Designing a nanobody against a Frankiaceae Aur1/Ipt1 domain protein

The starting design is a 119-residue nanobody that sets all three CDR loops, and some framework, against an inositolphosphotransferase Aur1/Ipt1 domain-containing protein from Frankiaceae (possibly a single domain of it). Every structure and outcome here is computed, and none is measured.

Target: MTAPTAGPTRVGVHIAEDIDYYASPLGDPEIVAEERRHFADGTWTAYLLCTVVECPHCGHHYTTDALAGVVVETTSLVDAIVWADDPSLADADDYLHEQIRDLIDTEQANPTPPTEWVPLPVP

Starting binder: QVQLVESGGGLVQPGGSLRLSCAASGSTSRIPKMGWYRQAPGEQRESVASMNGAGLALYADSVKGRFTISRDNAKNTVALQMNSLKPEDTAVYYCHAISSERGRYGEYWGQGTQVTVSS

Backbone model:
């Protein structure tokens, strides 16, 4: 009897609401004011995107990078992980998916050493 | 770390047009907000046009209908099409960006490009 062979390190992006963005008024004051109107009516959300790696041996999730302040139309993807093999990454051309692809591509091109992995907080 | 490089400034006659361009280097996908400011001698720097990730574009009242901001997300570039230029538009134009690096915000400015509107 053999243990299952560990697969390659899986890379994805965890999508969370960027709570700190709402407290940090960065950029043109008129843009920030307009963003706040859309946050209040729920049409836009500020997202925090965290690059995630899954340990092939234990299955635990770790973060290696983050992109904050991603203001886009509100999506159902919040609290999800979009993995590198998700079909939506091949077809979608909106800003959110472009940022997800870039984070994944960056990690895959220069993998973060496991000694630098930070546990991903669970919701 | 983000470095912004502007181009497209110059001398133009009143009623003319110019297109400014700005490319972000050092991070091609980590710039949630970009825009343009300008400063004439002896004046405070003022916002001209800005754009966020949702595609919202806002303009100073003095340039509405004459200037158009656009952004290429794949190249992390922003452009400002300036039509119907007036002598009052004479200024140094600065590219501006809000970056996110490892979840932390940074604010960056280009070195500026001179626009001169004169007969």
């Amino acid at each position: 009897m053999t243990a299952p062979t560990a697969g390659p390190t899986r890379v994805g992006v965890h999508i969370a609401e960027d709570i700190d963005y709402y407290a940090s008024p960065l950029g043109d004051p008129e843009i920030v004011a307009e963003e706040r109107r859309h946050f209040a009516d729920g049409t836009w959300t500020a997202y925090l995107l965290c690059t995630v790696v899954e340990c092939p041996h234990c299955g635990h999730h770790y973060t290696t990078d983050a992109l904050a302040g991603v203001v886009v139309e509100t999506t159902s993807l919040v609290d999800a992980i979009v993995w590198a093999d998700d079909p939506s990454l091949a077809d979608a051309d909106d800003y959110l998916h472009e940022q997800i692809r870039d984070l994944i591509d960056t990690e895959q091109a220069n993998p973060t050493p496991p000694t630098e992995w930070v546990p991903l907080p669970v919701p | 770390q983000v470095q912004l490089v502007e181009s497209g400034g110059g001398l133009v006659q009143p009623g003319g047009s110019l297109r400014l361009s700005c490319a972000a280097s050092g991070s091609t996908s980590r710039i949630p907000k970009m825009g343009w400011y300008r400063q004439a001698p002896g004046e405070q720097r003022e916002s001209v046009a800005s754009m966020n990730g949702a595609g919202l574009a806002l303009y100073a009242d003095s340039v509405k209908g004459r200037f158009t901001i656009s952004r290429d997300n794949a190249k992390n570039t922003v452009a400002l099409q300036m039509n119907s230029l007036k002598p009052e538009d004479t200024a140094v134009y600065y590219c501006h960006a809000i970056s996110s690096e490892r979840g932390r915000y940074g604010e960056y400015w280009g070195q500026g490009t001179q626009v001169t509107v004169s007969s």

Numbering runs sequentially along each chain, not by an antibody scheme. In CDR1, R30 and K33 form salt bridges with target D65 and E35, and P32 rests on target G69. In CDR2, A54 makes a backbone hydrogen bond with target strand residue V71, L56 touches target W44, and L58 lies against a target helix at I31 and E34. In CDR3, Y105 sits among target D18, Y21, L26, A68 and G69. This design is the first lead, and each trial makes substitutions in the current lead.

Trial 1. Would the binder bind better or worse after R30F, G53R and L58G?

Result: Far worse, by prediction, with no reliable pose. F30 cannot keep the salt bridge to target D65, G58 has no side chain to cover target I31, and R53 adds bulk near target V71 and Y95. Any of these could be responsible.

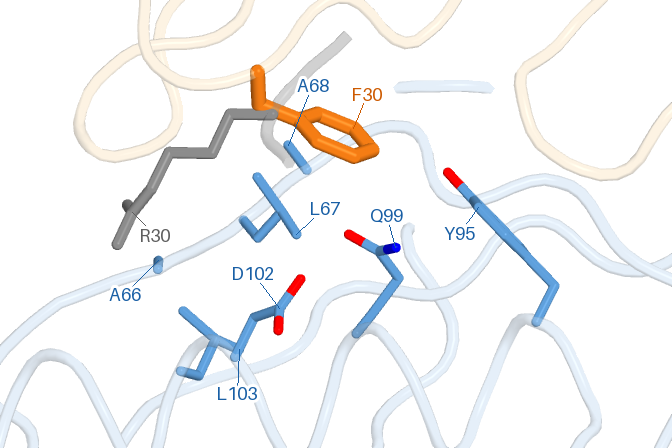
R30F near target L67 and Y95, with the old side chain gray, the new one orange and target residues blue. These views use one predicted model apiece and draw its polar contacts as dashes; the description keeps to bonds found in a majority of the models.

Trial 2. Were the binder to carry G53R and L58Y, how would it fare against the current lead?

Result: Likely far worse, again without a dependable pose. G53 only grazes target V71 and Y95, and arginine may not fit there. G53R is common to both trials so far, though neither separates it from a change at 58.

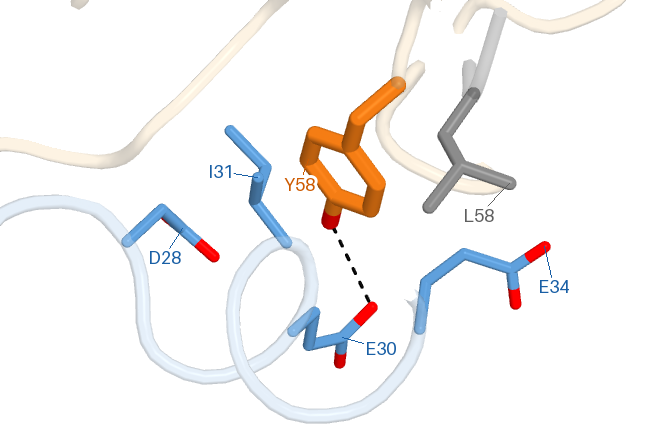
L58Y beside target D28, E30, I31 and E34.

Trial 3. Are R30S, A54M and L58Y bad news for binding?

Result: No, predicted binding improves, and this becomes the current lead. The pose shifts. S30 gives up the salt bridge but still touches target L67. M54 trades a backbone hydrogen bond for packing against target W44, V71 and V72, a greasy patch that plausibly suits methionine. Y58 spreads across target D28, E30 and I31. The substitutions share the credit, but tyrosine at 58 is evidently tolerable, which deepens suspicion of G53R.

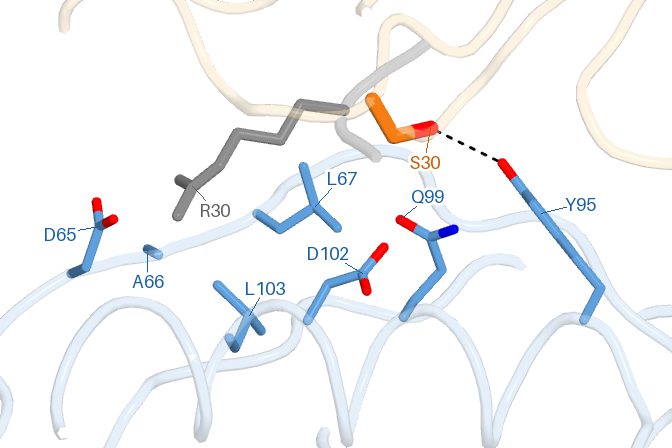
R30S near target D65, L67 and Y95.

Trial 4. Would the binder hold the target more or less tightly after S30R, P32E and Y105K?

Result: Much less tightly in the model, which finds no convincing placement. Charges replace the proline lying against target Y21 and G69 and the tyrosine bonded to target D18 and G69. Losing those rings may matter more than restoring R30, which the starting design accommodates.

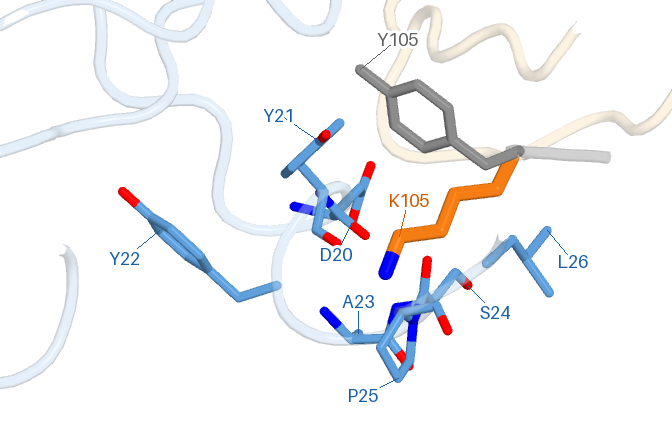
Y105K near target D20, Y21 and L26, with the variant laid onto the earlier design's pose.

Trial 5. With L56V, Y58K and I98Y, how would the binder compare with the current lead?

Result: Likely far worse, and its pose is uncertain. Valine shortens a side chain spanning target I31, E34 and W44, lysine removes the ring over target I31, and tyrosine adds bulk beside target L26 and G27. The effects cannot be separated.

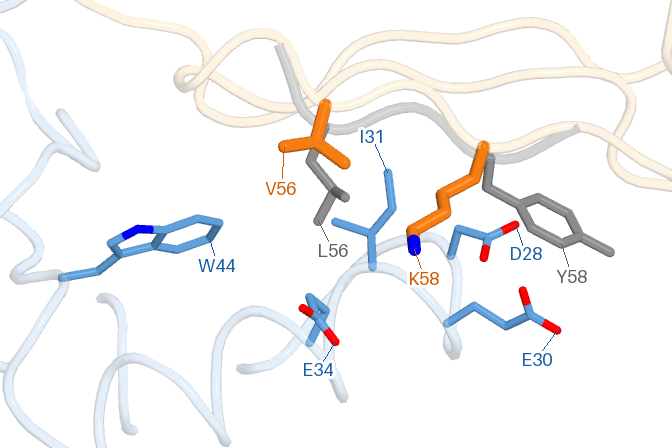
L56V and Y58K near target E30, I31, E34 and W44, with the variant laid onto the earlier design's pose.

Trial 6. Do T28W, S50D and M54S spell trouble for binding?

Result: Yes, predicted binding suffers badly. S54 keeps target V72 but lets go of W44 and V71. W28 finds no lasting partner, while D50 meets target I31, bringing a charge to a hydrophobic residue. Binder N52 also loses its hydrogen bond to target E35.

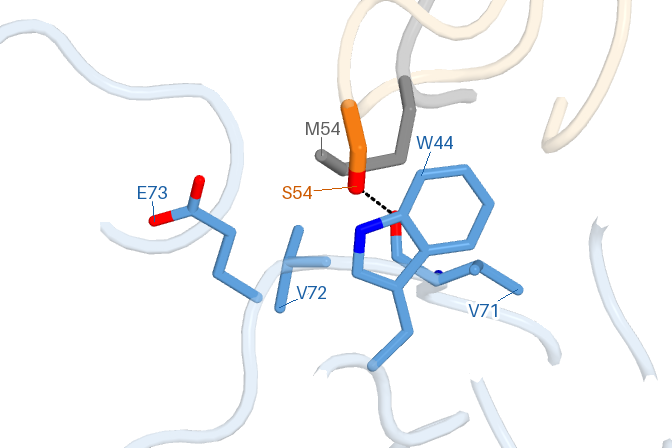
M54S beside target W44, V71 and V72.

Trial 7. Would binding be better or worse after T28I, M54A and Y58L?

Result: Far worse, the model suggests. A54 regains its backbone bond to target V71 but no longer packs against V71 or V72. L58 loses target D28, and I28 makes no stable contact. This suggests that M54, Y58 or both are valuable, although T28I clouds the comparison.

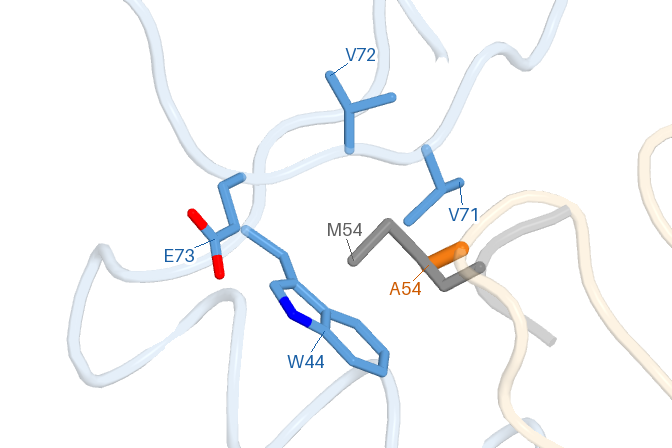
M54A beside target W44, V71 and V72.

Trial 8. How would a binder carrying N52F, L56P and Y58L fare?

Result: Likely far below the current lead, with no trustworthy pose. Phenylalanine cannot reproduce the N52 hydrogen bond to target E35, proline may distort CDR2 where L56 meets target W44, and the ring at 58 is gone. No single cause stands out.

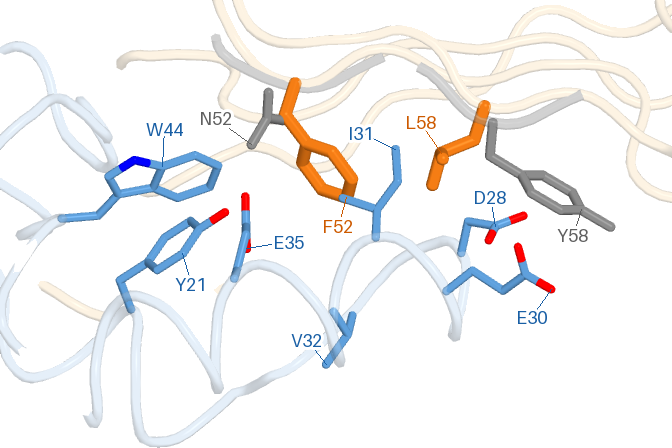
Y58L and N52F near target D28, I31 and E35, with the variant laid onto the earlier design's pose.

Trial 9. Are I98V and G103R bad news for binding?

Result: No, computed binding rises, and both pass into the current lead. V98 keeps target L26 while releasing G27. G103 merely brushes target D20, whereas R103 forms a salt bridge with it and touches target L48. Charge pairing on this acidic target is a plausible explanation, but neither substitution is tested alone.

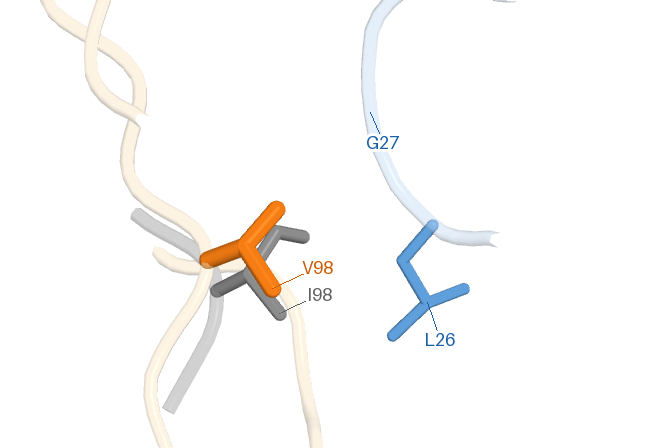
I98V beside target L26 and G27.

Trial 10. Would the binder bind better or worse after G53T?

Result: Better, by prediction, so T53 joins the current lead. Glycine has no steady contact here, while threonine hydrogen-bonds to the backbone of target V71. That seems to outweigh the loss of contacts from binder S30 to target A68 and binder S50 to target D28. A small polar side chain may fit where arginine does not.

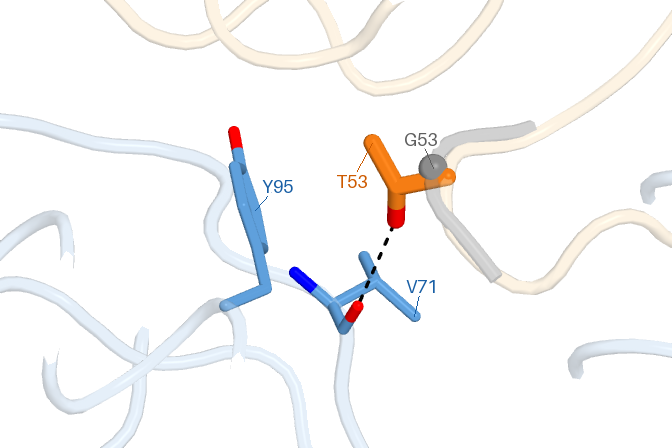
G53T beside target V71 and Y95.

Trial 11. Were the binder to carry M54Y, how would it fare?

Result: Likely far worse than the current lead. Tyrosine keeps target W44 and V72 but exchanges V71 for E73, and binder K33 loses its hydrogen bond to target Y21. A rigid ring may follow this surface less well than flexible methionine.

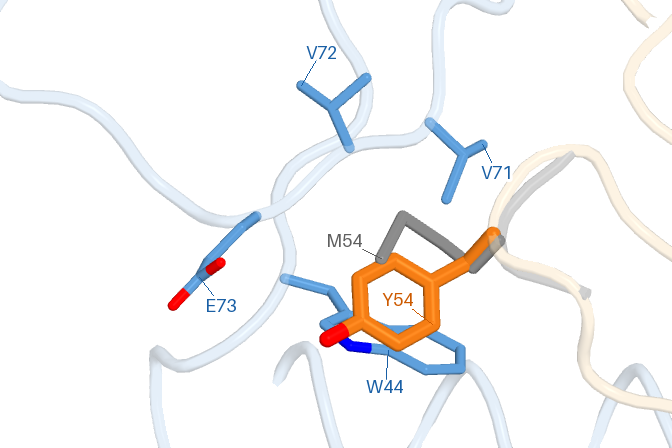
M54Y beside target W44, V71, V72 and E73.

Trial 12. Do S30F and Y105Q hurt binding?

Result: Yes, the predicted drop is large. F30 lies against target L67, G69, V70 and Y95 but forfeits serine's hydrogen bonds to G69 and Y95. Q105 retains only target Y21, losing D18, D20, S24 and G69. Binder T53 also lets go of target V71. New contacts from binder S100 and R102 apparently cannot compensate.

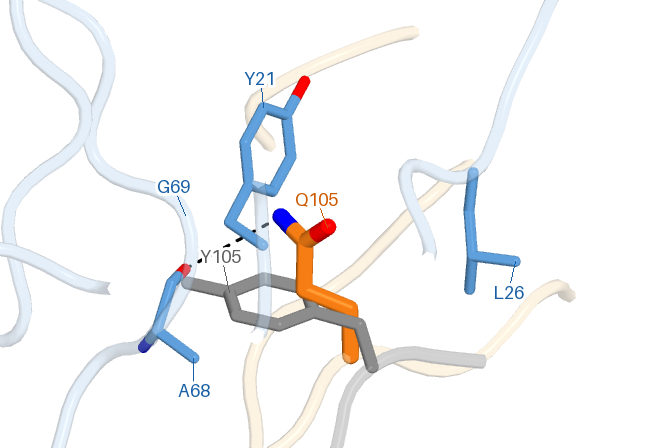
Y105Q near target Y21, L26 and G69, with the old binder laid onto the new pose.

Trial 13. Is binding better or worse after S30D and P32L?

Result: Much worse, as modelled. D30 still touches target L67 but lacks the hydrogen bonds to G69 and Y95, and it adds negative charge against an acidic protein. L32 keeps target G69 but loses Y21. Either substitution could account for the decline.

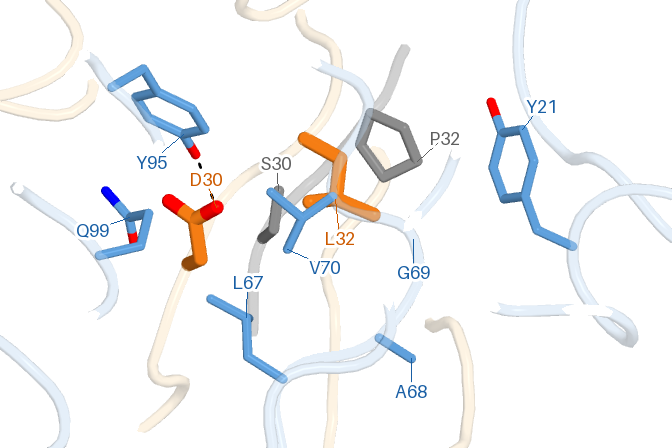
S30D and P32L near target Y21, L67, G69 and Y95.

Trial 14. With P32M alone, how would the binder compare with the current lead?

Result: Likely far worse. Methionine also keeps target G69 and loses Y21. The disturbance spreads, as binder S30 loses its bond to target G69 and Y105 stops packing against target D18 and S24. Proline may be holding CDR1 in shape.

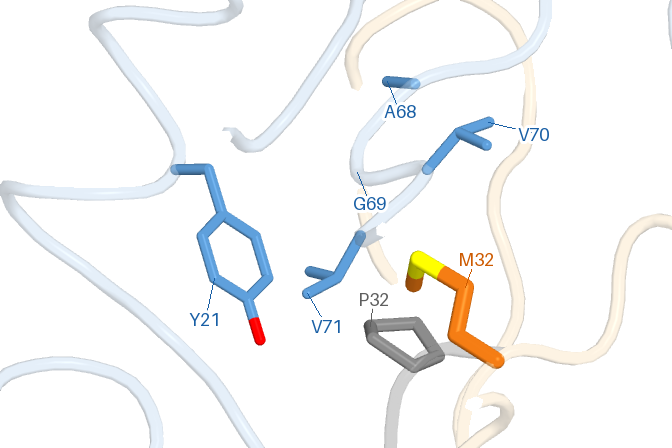
P32M beside target Y21 and G69.

Trial 15. Is P32V bad news for binding?

Result: Yes, expected binding falls sharply. Valine is close to proline in size, yet it only skims target L67, A68 and G69, and misses Y21. The bond from binder S30 to target G69 disappears again. Proline's ring and constrained backbone therefore seem to matter more than size.

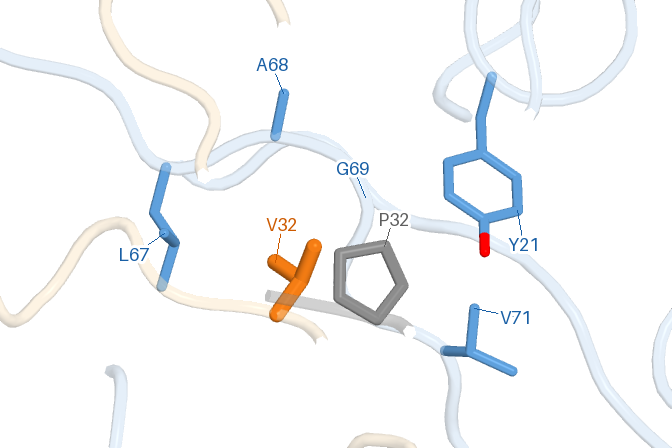
P32V near target Y21, A68 and G69.

Trial 16. Would the binder bind better or worse after A57G?

Result: Neither, as predicted binding is similar, and the current lead keeps A57. Both residues only graze target I31, so the methyl group probably contributes little. A new backbone bond between binder S30 and target A68 brings no clear benefit.

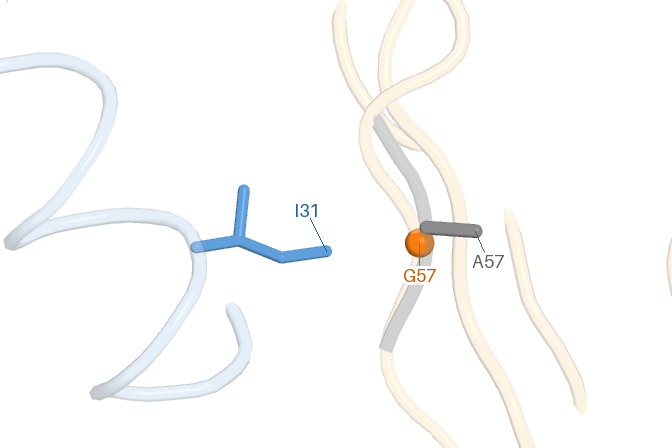
A57G beside target I31.

Trial 17. Were the binder to carry M54H, how would it fare?

Result: Likely far worse than the current lead. Histidine touches the same target residues, W44, V71 and V72, so its own contacts do not explain the fall. A polar ring may suit this patch poorly, and binder S30 and K33 lose their hydrogen bonds to target G69 and Y21, respectively.

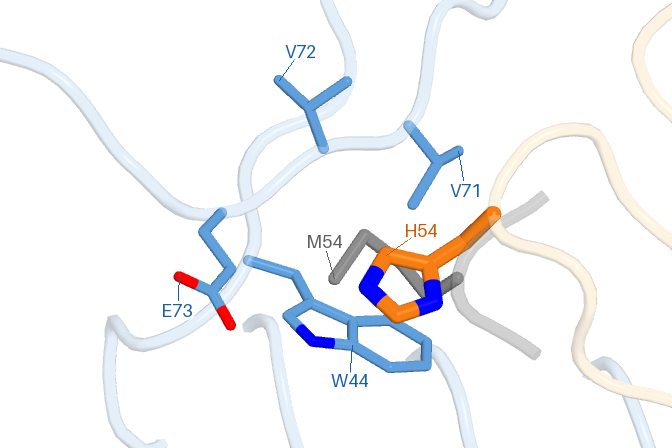
M54H beside target W44, V71 and V72.

The best design overall comes from trial 10 and carries R30S, G53T, A54M, L58Y, I98V and G103R. It is predicted to bind far better than the starting design, with a confidently modelled interface.

Final binder: QVQLVESGGGLVQPGGSLRLSCAASGSTSSIPKMGWYRQAPGEQRESVASMNTMGLAYYADSVKGRFTISRDNAKNTVALQMNSLKPEDTAVYYCHAVSSERRRYGEYWGQGTQVTVSS

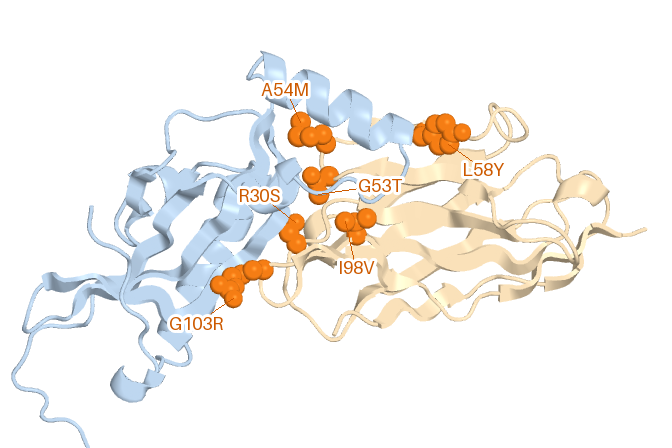
The whole final complex, with the target pale blue, the binder pale orange and side chains that differ from the start as orange spheres.

For this target, the predictions favor a binder that covers hydrophobic patches and hydrogen-bonds to nearby backbone and acidic groups. The firmest evidence, from single substitutions, supports proline at 32 against target Y21 and G69, a small polar threonine at 53 for the V71 backbone, and flexible, nonpolar methionine at 54 over target W44, V71 and V72.

Combined substitutions lend weaker support to serine at 30 for target G69 and Y95, leucine at 56 and tyrosine at 58 over target I31, valine at 98 against target L26, and tyrosine at 105 between target D18, Y21 and G69. Binder K33 and N52 supply polar partners for target E35. R103 arrives with an improvement, but its salt bridge is not among the final design's contacts, so its role is uncertain.

The predictions argue against replacing P32, putting tyrosine or histidine at 54, and, less certainly, shrinking 54, placing arginine at 53 or removing the ring at 105. Larger side chains at 28 find nothing to hold, while alanine and glycine serve about equally at 57.